Scientist: The target is immunity protein 21 of a polymorphic toxin system from Actinomycetes, or possibly one domain of it, and the binder is an 89-residue minibinder.

Target sequence: MIDADHGQFYLQDFPAYDDWMATHAMDPNLPPAGWTHEAVHIHRIGVEAHSISVGTARDDLVESLINVHASAPVLEPSAEHVVEADLDVPNGELTVYSPGVDPAEGPTLTVPAVLLRARVSYVPSEPPDIVTNGGPGDHFLYRIDLWPTGQAREVAILRQGPDPWAG

Starting binder: MPEYKRTATEAFKFLAPKAVEIGLRFPFNGDLIIDAIFEKPDGFYMLRIHFYVDDTVTLQVIYLPTDELLVSRDMSLKEFKKLLKKAMQ

Here is the predicted structure of the unmutated complex.
């Protein structure tokens, strides 16, 4: 389980991200964790140099699956929202954690130390059996597929789900 | 870091360069599951390592064309660490 505090969790090359933040923390033009208006409402992910933040629209425990492939897998047919972004991983290790959690508490995944393409798929799932197991919002399995890419690309929406913040 | 998470990190690092595909699942209950896929002459095999919060481990070998469970072994995390250390040599 991942505690999606503030409706998000992170996938980061943490040492590279930490160094990047040290040189960019005081830049008033950068949005927090890549959360532009478009990132919040359309992409549902926040993108920074060594970090992808996955927006869950739930302040609760979530289930995730992170796969490492040699090349792009087939799209998950049941996914409601699918977005892709680049993730640069110079140290070849990714940490999975969330706001208010020490990144040293989470496991790391060994990945190729190259530019990766990350596909984040929001796969509808059954609610937990316990009704008090979190706040409002839909339940998803957060599937993340990673593979080496030879060229940098922009954020791409492959399947657009509803905006959880519309109203 | 809890010991089962540290051990899962080490196992993933050992398996990742050997597998054609590898994944880490974060189930709702706090366990960790590694699924590593290997290509053999007769097809694809999946090694599943389930790390439980109670410091036990289940190893499974699954033949992917048919989903046949060929091997299932339960052991302690301590026993698994010994197995992993030997495999890394």
């Amino acid at each position: 389980m991942i505690d999606a505090d503030h409706g998000q969790f992170y996938l980061q090359d943490f040492p590279a991200y930490d160094d990047w933040m040290a040189t960019h923390a005081m830049d008033p033009n950068l949005p927090p964790a890549g959360w532009t208006h478009e990132a919040v409402h359309i992409h549902r992910i926040g993108v920074e140099a060594h970090s992808i933040s996955v927006g869950t629209a739930r302040d609760d425990l979530v289930e995730s699956l992170i796969n490492v492939h040699a090349s792009a897998p087939v799209l998950e047919p049941s996914a409601e929202h699918v977005v892709e972004a680049d993730l640069d991983v110079p140290n070849g290790e990714l940490t999975v954690y969330s706001p208010g959690v020490d990144p040293a508490e989470g496991p790391t995944l060994t990945v190729p130390a190259v530019l990766l393409r990350a596909r984040v798929s929001y796969v509808p799932s059954e609610p937990p059996d316990i009704v008090t197991n979190g706040g409002p919002g839909d339940h998803f399995l957060y599937r993340i597929d990673l593979w080496p890419t030879g060229q940098a690309r922009e954020v791409a929406i492959l399947r657009q789900g509803p905006d959880p913040w519309a109203g | 870091m809890p010991e089962y998470k540290r051990t899962a990190t080490e196992a993933f690092k050992f398996l990742a360069p050997k597998a054609v595909e590898i994944g880490l699942r974060f189930p709702f209950n706090g366990d960790l599951i590694i699924d590593a896929i290997f290509e053999k002459p007769d097809g694809f095999y999946m090694l599943r390592i389930h790390f439980y919060v109670d410091d036990t481990v289940t190893l499974q070998v699954i033949y992917l064309p048919t989903d046949e469970l060929l091997v299932s072994r339960d052991m302690s995390l301590k026993e698994f660490k010994k197995l992993l250390k030997k495999a890394m040599q």

Where do they meet?

Colleague: The binder's first strand pairs with a target strand from Ser64 to Val68, while its first helix lies over target Thr108 to Thr110. All structures and binding outcomes here are computed predictions, with no assay behind them.

Scientist: Binder Phe12, in that helix, touches target Leu109 and Thr110. Binder Phe26, in the strand, touches target Ile2, Ser64, Val96 and Pro107. Does changing phenylalanine 12 to leucine and phenylalanine 26 to glutamine improve or worsen binding?

Colleague: It greatly worsens predicted binding, so the start remains the working design. No reliable bound structure emerges. Polar glutamine may suit that largely hydrophobic patch poorly, but either replacement could be responsible.

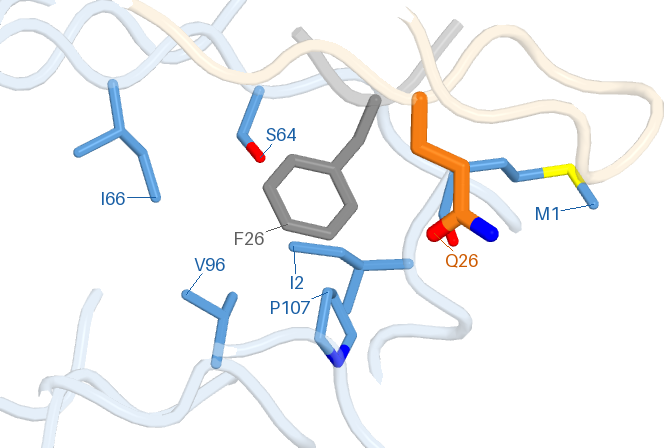
Phenylalanine 26 to glutamine, with the old side chain gray, the new one orange, and target residues including Ile2, Val96 and Pro107 blue. Only one of the repeated predictions is pictured each time, with dashes for its possible hydrogen bonds; the discussion ignores those that don't recur across predictions.

Scientist: Binder Leu24 pairs backbones with target Ile66 and rests against Pro107 and Leu109, while Gly30, in the binder's second strand, grazes target Met1. Briefly: leucine 24 to valine plus glycine 30 to valine, and binding?

Colleague: The pair impairs it severely in the prediction. Val24 keeps the backbone bond and Leu109 contact but trades Pro107 for packing against Ile66, and Val30 still only grazes Met1. Binder Lys13 and Ile22 lose their packing against target Thr110 and Val68, respectively, suggesting a looser fit.

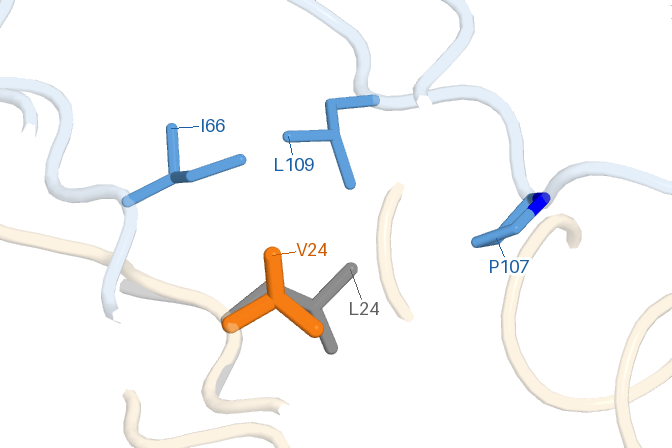
Leucine 24 to valine, beside target Ile66, Pro107 and Leu109.

Scientist: In the binder's first strand, Ile22 packs and pairs backbones with target Val68, and Gly23 skims target Ile66 and Asn67. Would a mutant with isoleucine 22 to valine and glycine 23 to valine be preferred over the working design?

Colleague: No, the working design is predicted to bind far better. The mutant cannot be placed with confidence. Reduced packing at 22 or crowding at 23 might disturb the strand pairing.

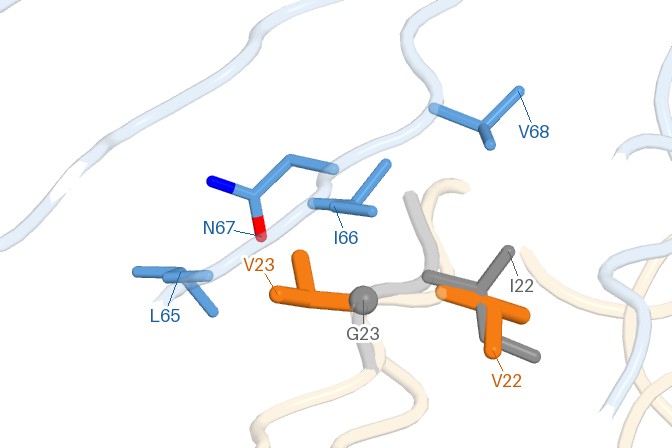
Isoleucine 22 to valine and glycine 23 to valine, laid onto the earlier pose beside target Leu65 to Val68.

Scientist: Binder Phe28, in a loop, touches target Leu61 and Pro128. After changing phenylalanine 28 to arginine, and phenylalanine 12 to histidine over target Leu109 and Thr110, does the binder bind more or less avidly?

Colleague: More avidly, the prediction suggests, and this becomes the working design. His12 keeps both contacts and adds a hydrogen bond to Thr110's backbone. Arg28 keeps its contacts too, adds target Val62 and Glu63, and bonds to Leu61's backbone. Combining packing with hydrogen bonding may help at either position, even though binder Lys13, Leu24 and Pro27 lose contacts with target Thr110, Pro107 and Met1, respectively.

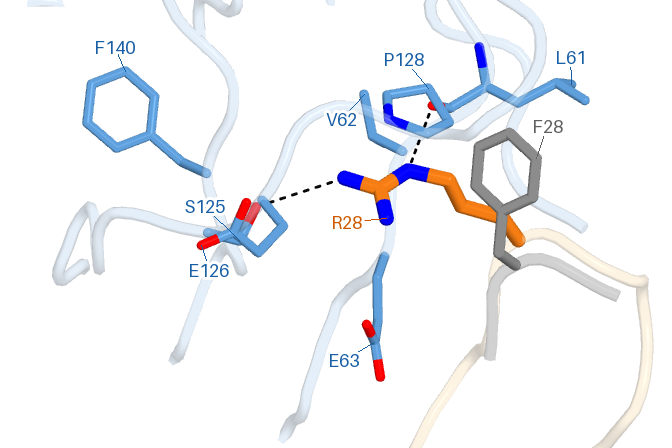
Phenylalanine 28 to arginine, near target Leu61, Val62, Glu63 and Pro128.

Scientist: Binder Leu24 now leans on target Leu109, and binder Phe26 on target Ile2, Ile66, Val96 and Pro107. Predict which way leucine 24 to isoleucine with phenylalanine 26 to aspartate shifts affinity.

Colleague: Downward; predicted affinity drops sharply, and no dependable complex appears. Burying a charge among hydrophobic residues is probably costly, though the isoleucine may contribute.

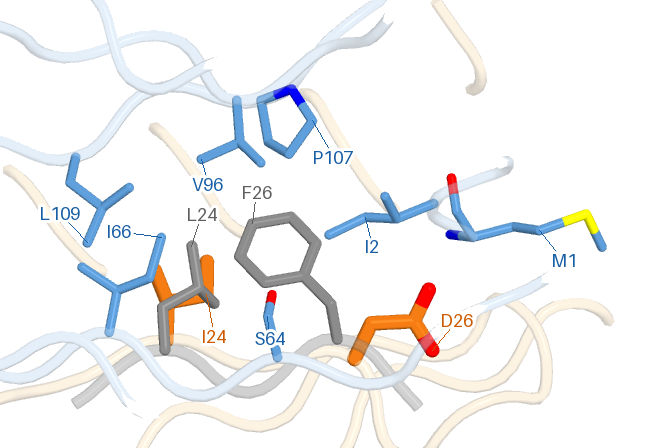
Leucine 24 to isoleucine and phenylalanine 26 to aspartate, laid onto the earlier pose near target Ile2, Val96 and Leu109.

Scientist: Binder Pro27, in the first strand, only brushes target Met1 and Glu63. Can you tell me whether proline 27 to alanine, with leucine 24 to tyrosine beside target Leu109, improves or worsens binding?

Colleague: It worsens modelled binding. Tyr24 keeps leucine's contacts, and Ala27 bonds to Met1 through the backbone. Binder Glu21 gains a hydrogen bond to target His69, but binder Arg28 loses target Val62 and Glu63, and binder Leu32 loses target Pro107. Those losses may outweigh the gains.

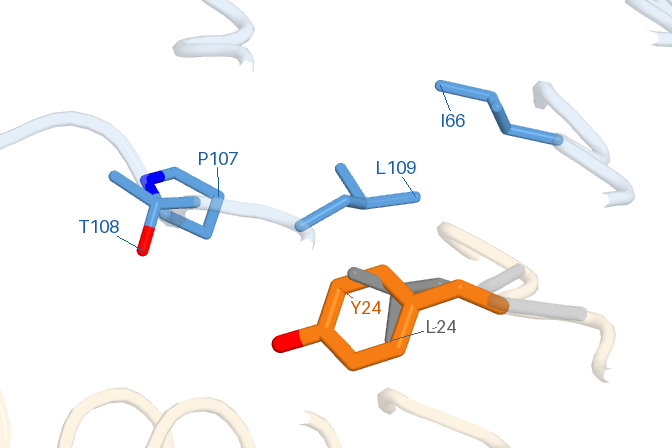
Leucine 24 to tyrosine, beside target Ile66, Pro107 and Leu109.

Scientist: Lys13, in the binder's first helix, hardly reaches target Thr110. Briefly: lysine 13 to arginine, and binding?

Colleague: No clear predicted effect, so lysine stays. Arg13 forms a salt bridge with target Glu93, but competition from water may leave little net benefit.

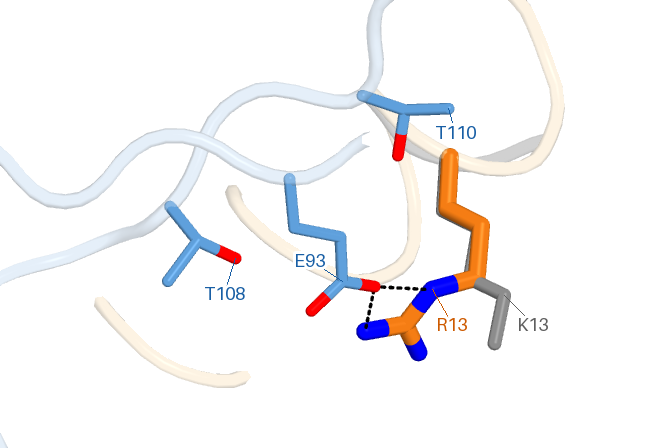
Lysine 13 to arginine, near target Glu93, Thr108 and Thr110.

Scientist: Arg25, in the binder's first strand, forms a salt bridge with target Glu63 and lies against Leu65. Would arginine 25 to alanine, with histidine 12 to phenylalanine over target Leu109 and Thr110, be preferred?

Colleague: No, the working design is expected to bind better. Phe12 keeps the packing but cannot hydrogen-bond to Thr110, while Ala25 loses the salt bridge and scarcely reaches Leu65. Either loss could explain the result, despite new hydrogen bonds elsewhere.

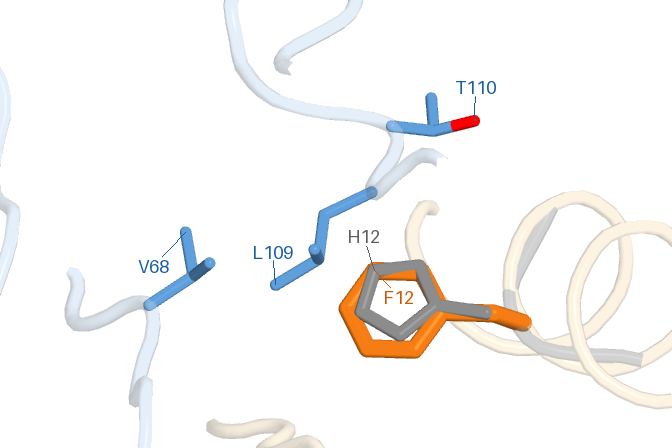
Histidine 12 to phenylalanine, beside target Val68, Leu109 and Thr110.

Scientist: Binder Arg28 contacts target Leu61, Val62, Glu63 and Pro128. After arginine 28 to asparagine alone, does the binder bind more or less avidly?

Colleague: Far less avidly, by the prediction. Asn28 makes only glancing contact with target Met1, Glu63 and Pro128. It seems too short to reproduce arginine's packing and its bond to Leu61's backbone.

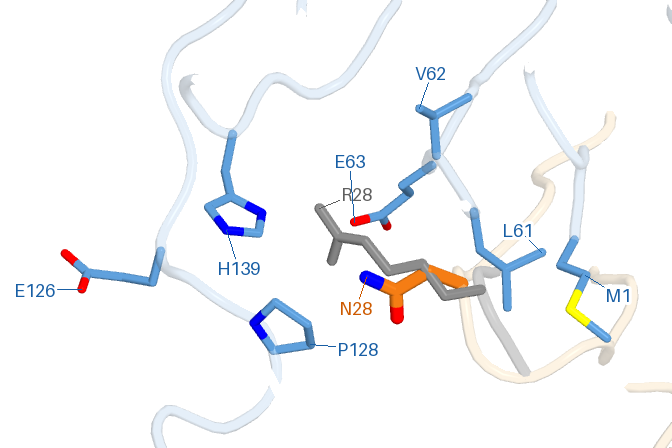
Arginine 28 to asparagine, near target Leu61, Glu63 and Pro128.

Scientist: Thr9, in the binder's first helix, hydrogen-bonds to the backbone of target Thr108. Predict the direction in which threonine 9 to asparagine shifts affinity.

Colleague: Downward; computed affinity drops. Yet Asn9 keeps that bond, adds another to Thr108, and packs against target Pro107 and Thr108. The contacts don't explain this result.

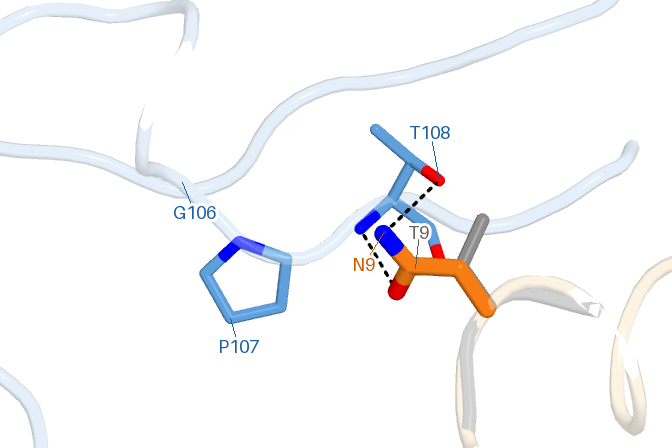
Threonine 9 to asparagine, beside target Gly106, Pro107 and Thr108.

Scientist: Binder Phe26 covers the patch around target Val96, and binder Arg28 bonds to target Leu61. Does phenylalanine 26 to threonine with arginine 28 to asparagine improve or worsen binding?

Colleague: It worsens predicted binding considerably. Thr26 hydrogen-bonds to target Met1 and Ser64 but gives up the hydrophobic packing. Asn28 touches target Pro128 and bonds to Glu63's backbone, losing Leu61. The asparagine is very costly alone, so threonine's share is unclear.

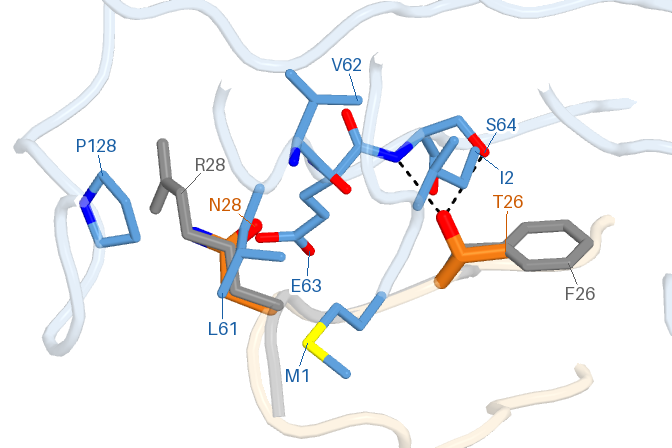
Phenylalanine 26 to threonine and arginine 28 to asparagine, near target Met1, Glu63, Ser64 and Pro128.

Scientist: Take leucine 24 to glycine, where the binder touches target Leu109, and phenylalanine 26 to leucine, on the Val96 patch. Briefly, what happens to binding?

Colleague: It is badly impaired in the prediction, with no trustworthy bound arrangement. Glycine removes a packing side chain and may make the strand too flexible, but this mutant cannot separate that from leucine's effect at 26.

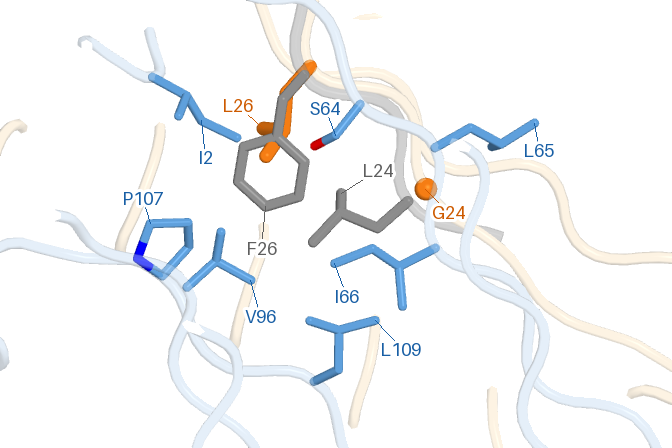
Leucine 24 to glycine and phenylalanine 26 to leucine, laid onto the earlier pose near target Ile66, Val96 and Leu109.

Scientist: Binder Phe26 rests on target Ile2, Ile66, Val96 and Pro107. Would phenylalanine 26 to isoleucine alone be preferred over the working design?

Colleague: Yes, it is predicted to bind better, and becomes the working design. Ile26 keeps Ile2, Val96 and the backbone bond to target Ser64, but loses Ile66 and Pro107. Contacts alone don't explain the gain; perhaps isoleucine's branched shape favors the strand while remaining hydrophobic.

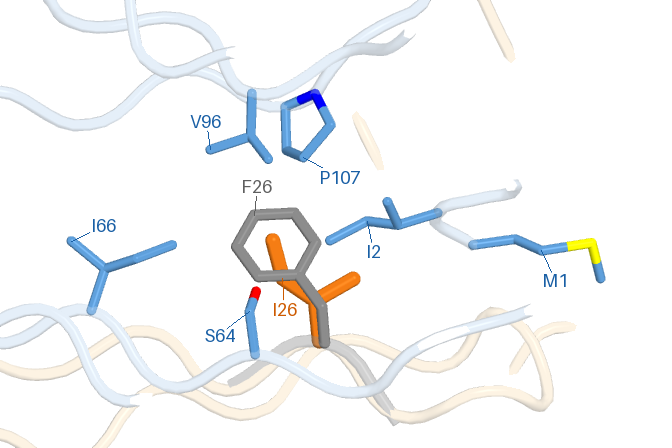
Phenylalanine 26 to isoleucine, beside target Ile2, Ser64 and Val96.

Scientist: Binder Lys13 still just grazes target Thr110, as binder Pro27 does target Met1 and Glu63. After lysine 13 to arginine and proline 27 to lysine, is binding more or less avid?

Colleague: More avid, as modelled, and both replacements join the working design. Arg13 forms a salt bridge with target Glu93, and Lys27 lies against Glu63. Binder Arg25 and Ile26 gain packing against target Glu63 and Pro107, respectively, and binder Arg28 gains a salt bridge with target Asp60. Arg13 alone looks neutral in the earlier background, so Lys27, adding positive charge near acidic residues, may matter more, though it is never tried alone.

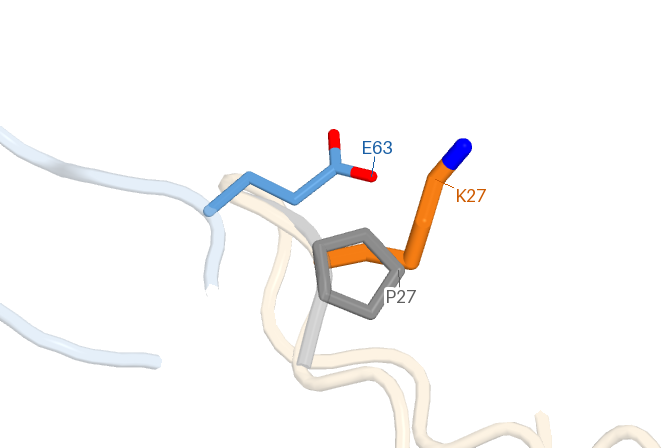
Proline 27 to lysine, beside target Glu63.

Scientist: Leu32, in the binder's second strand, sits against target Pro107. Predict which way leucine 32 to glycine shifts affinity.

Colleague: Downward; expected affinity falls steeply, and the binder's placement becomes uncertain. Glycine leaves no side chain to cover Pro107 and may also destabilize the binder's sheet.

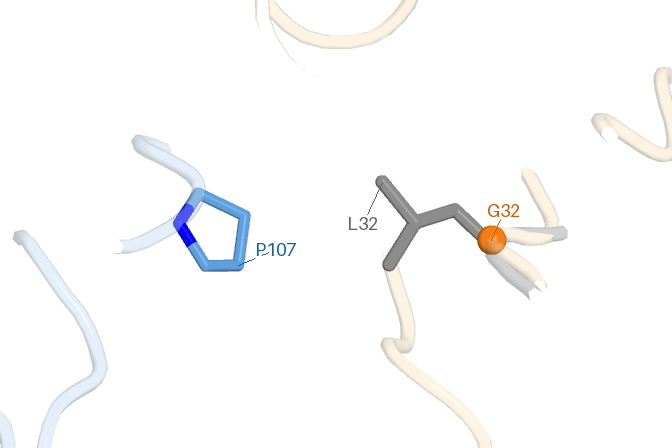
Leucine 32 to glycine, laid onto the earlier pose beside target Pro107.

Scientist: Which design comes out best overall?

Colleague: The one carrying His12, Arg13, Ile26, Lys27 and Arg28. It is predicted to bind far better than the start, with a confidently modelled interface.

Its sequence: MPEYKRTATEAHRFLAPKAVEIGLRIKRNGDLIIDAIFEKPDGFYMLRIHFYVDDTVTLQVIYLPTDELLVSRDMSLKEFKKLLKKAMQ

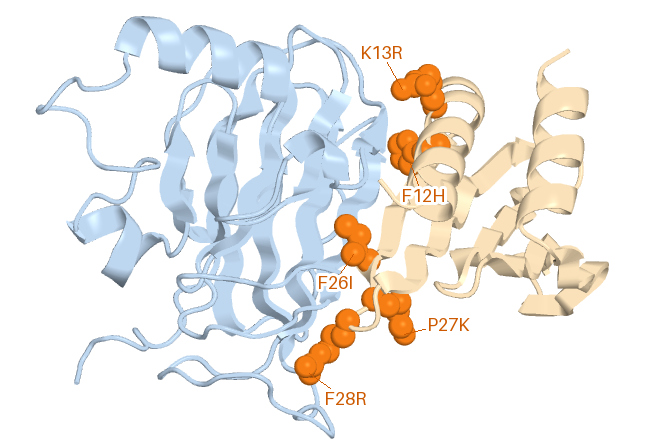
The whole final complex, with the target pale blue, the binder pale orange, and side chains that differ from the start as orange spheres.

Scientist: So what does this target want from a binder?

Colleague: The predictions favor a strand whose positions 22, 24 and 26 pair with target Val68, Ile66 and Ser64 and carry hydrophobic side chains: isoleucine, leucine and isoleucine here. Binder Leu32 covers target Pro107. Along the target's Asp60 to Glu63 stretch, they favor long, positive side chains, most clearly binder Arg28, with Arg25 and Lys27 supported only by paired replacements. In the binder's helix they favor Thr9 and, less certainly, His12, both bonding to the target's backbone.

They argue against asparagine at 9 or 28 and glycine at 32. Polar residues at 26 and departures from Ile22, Gly23 or Leu24 also look risky, although each appears only alongside another replacement.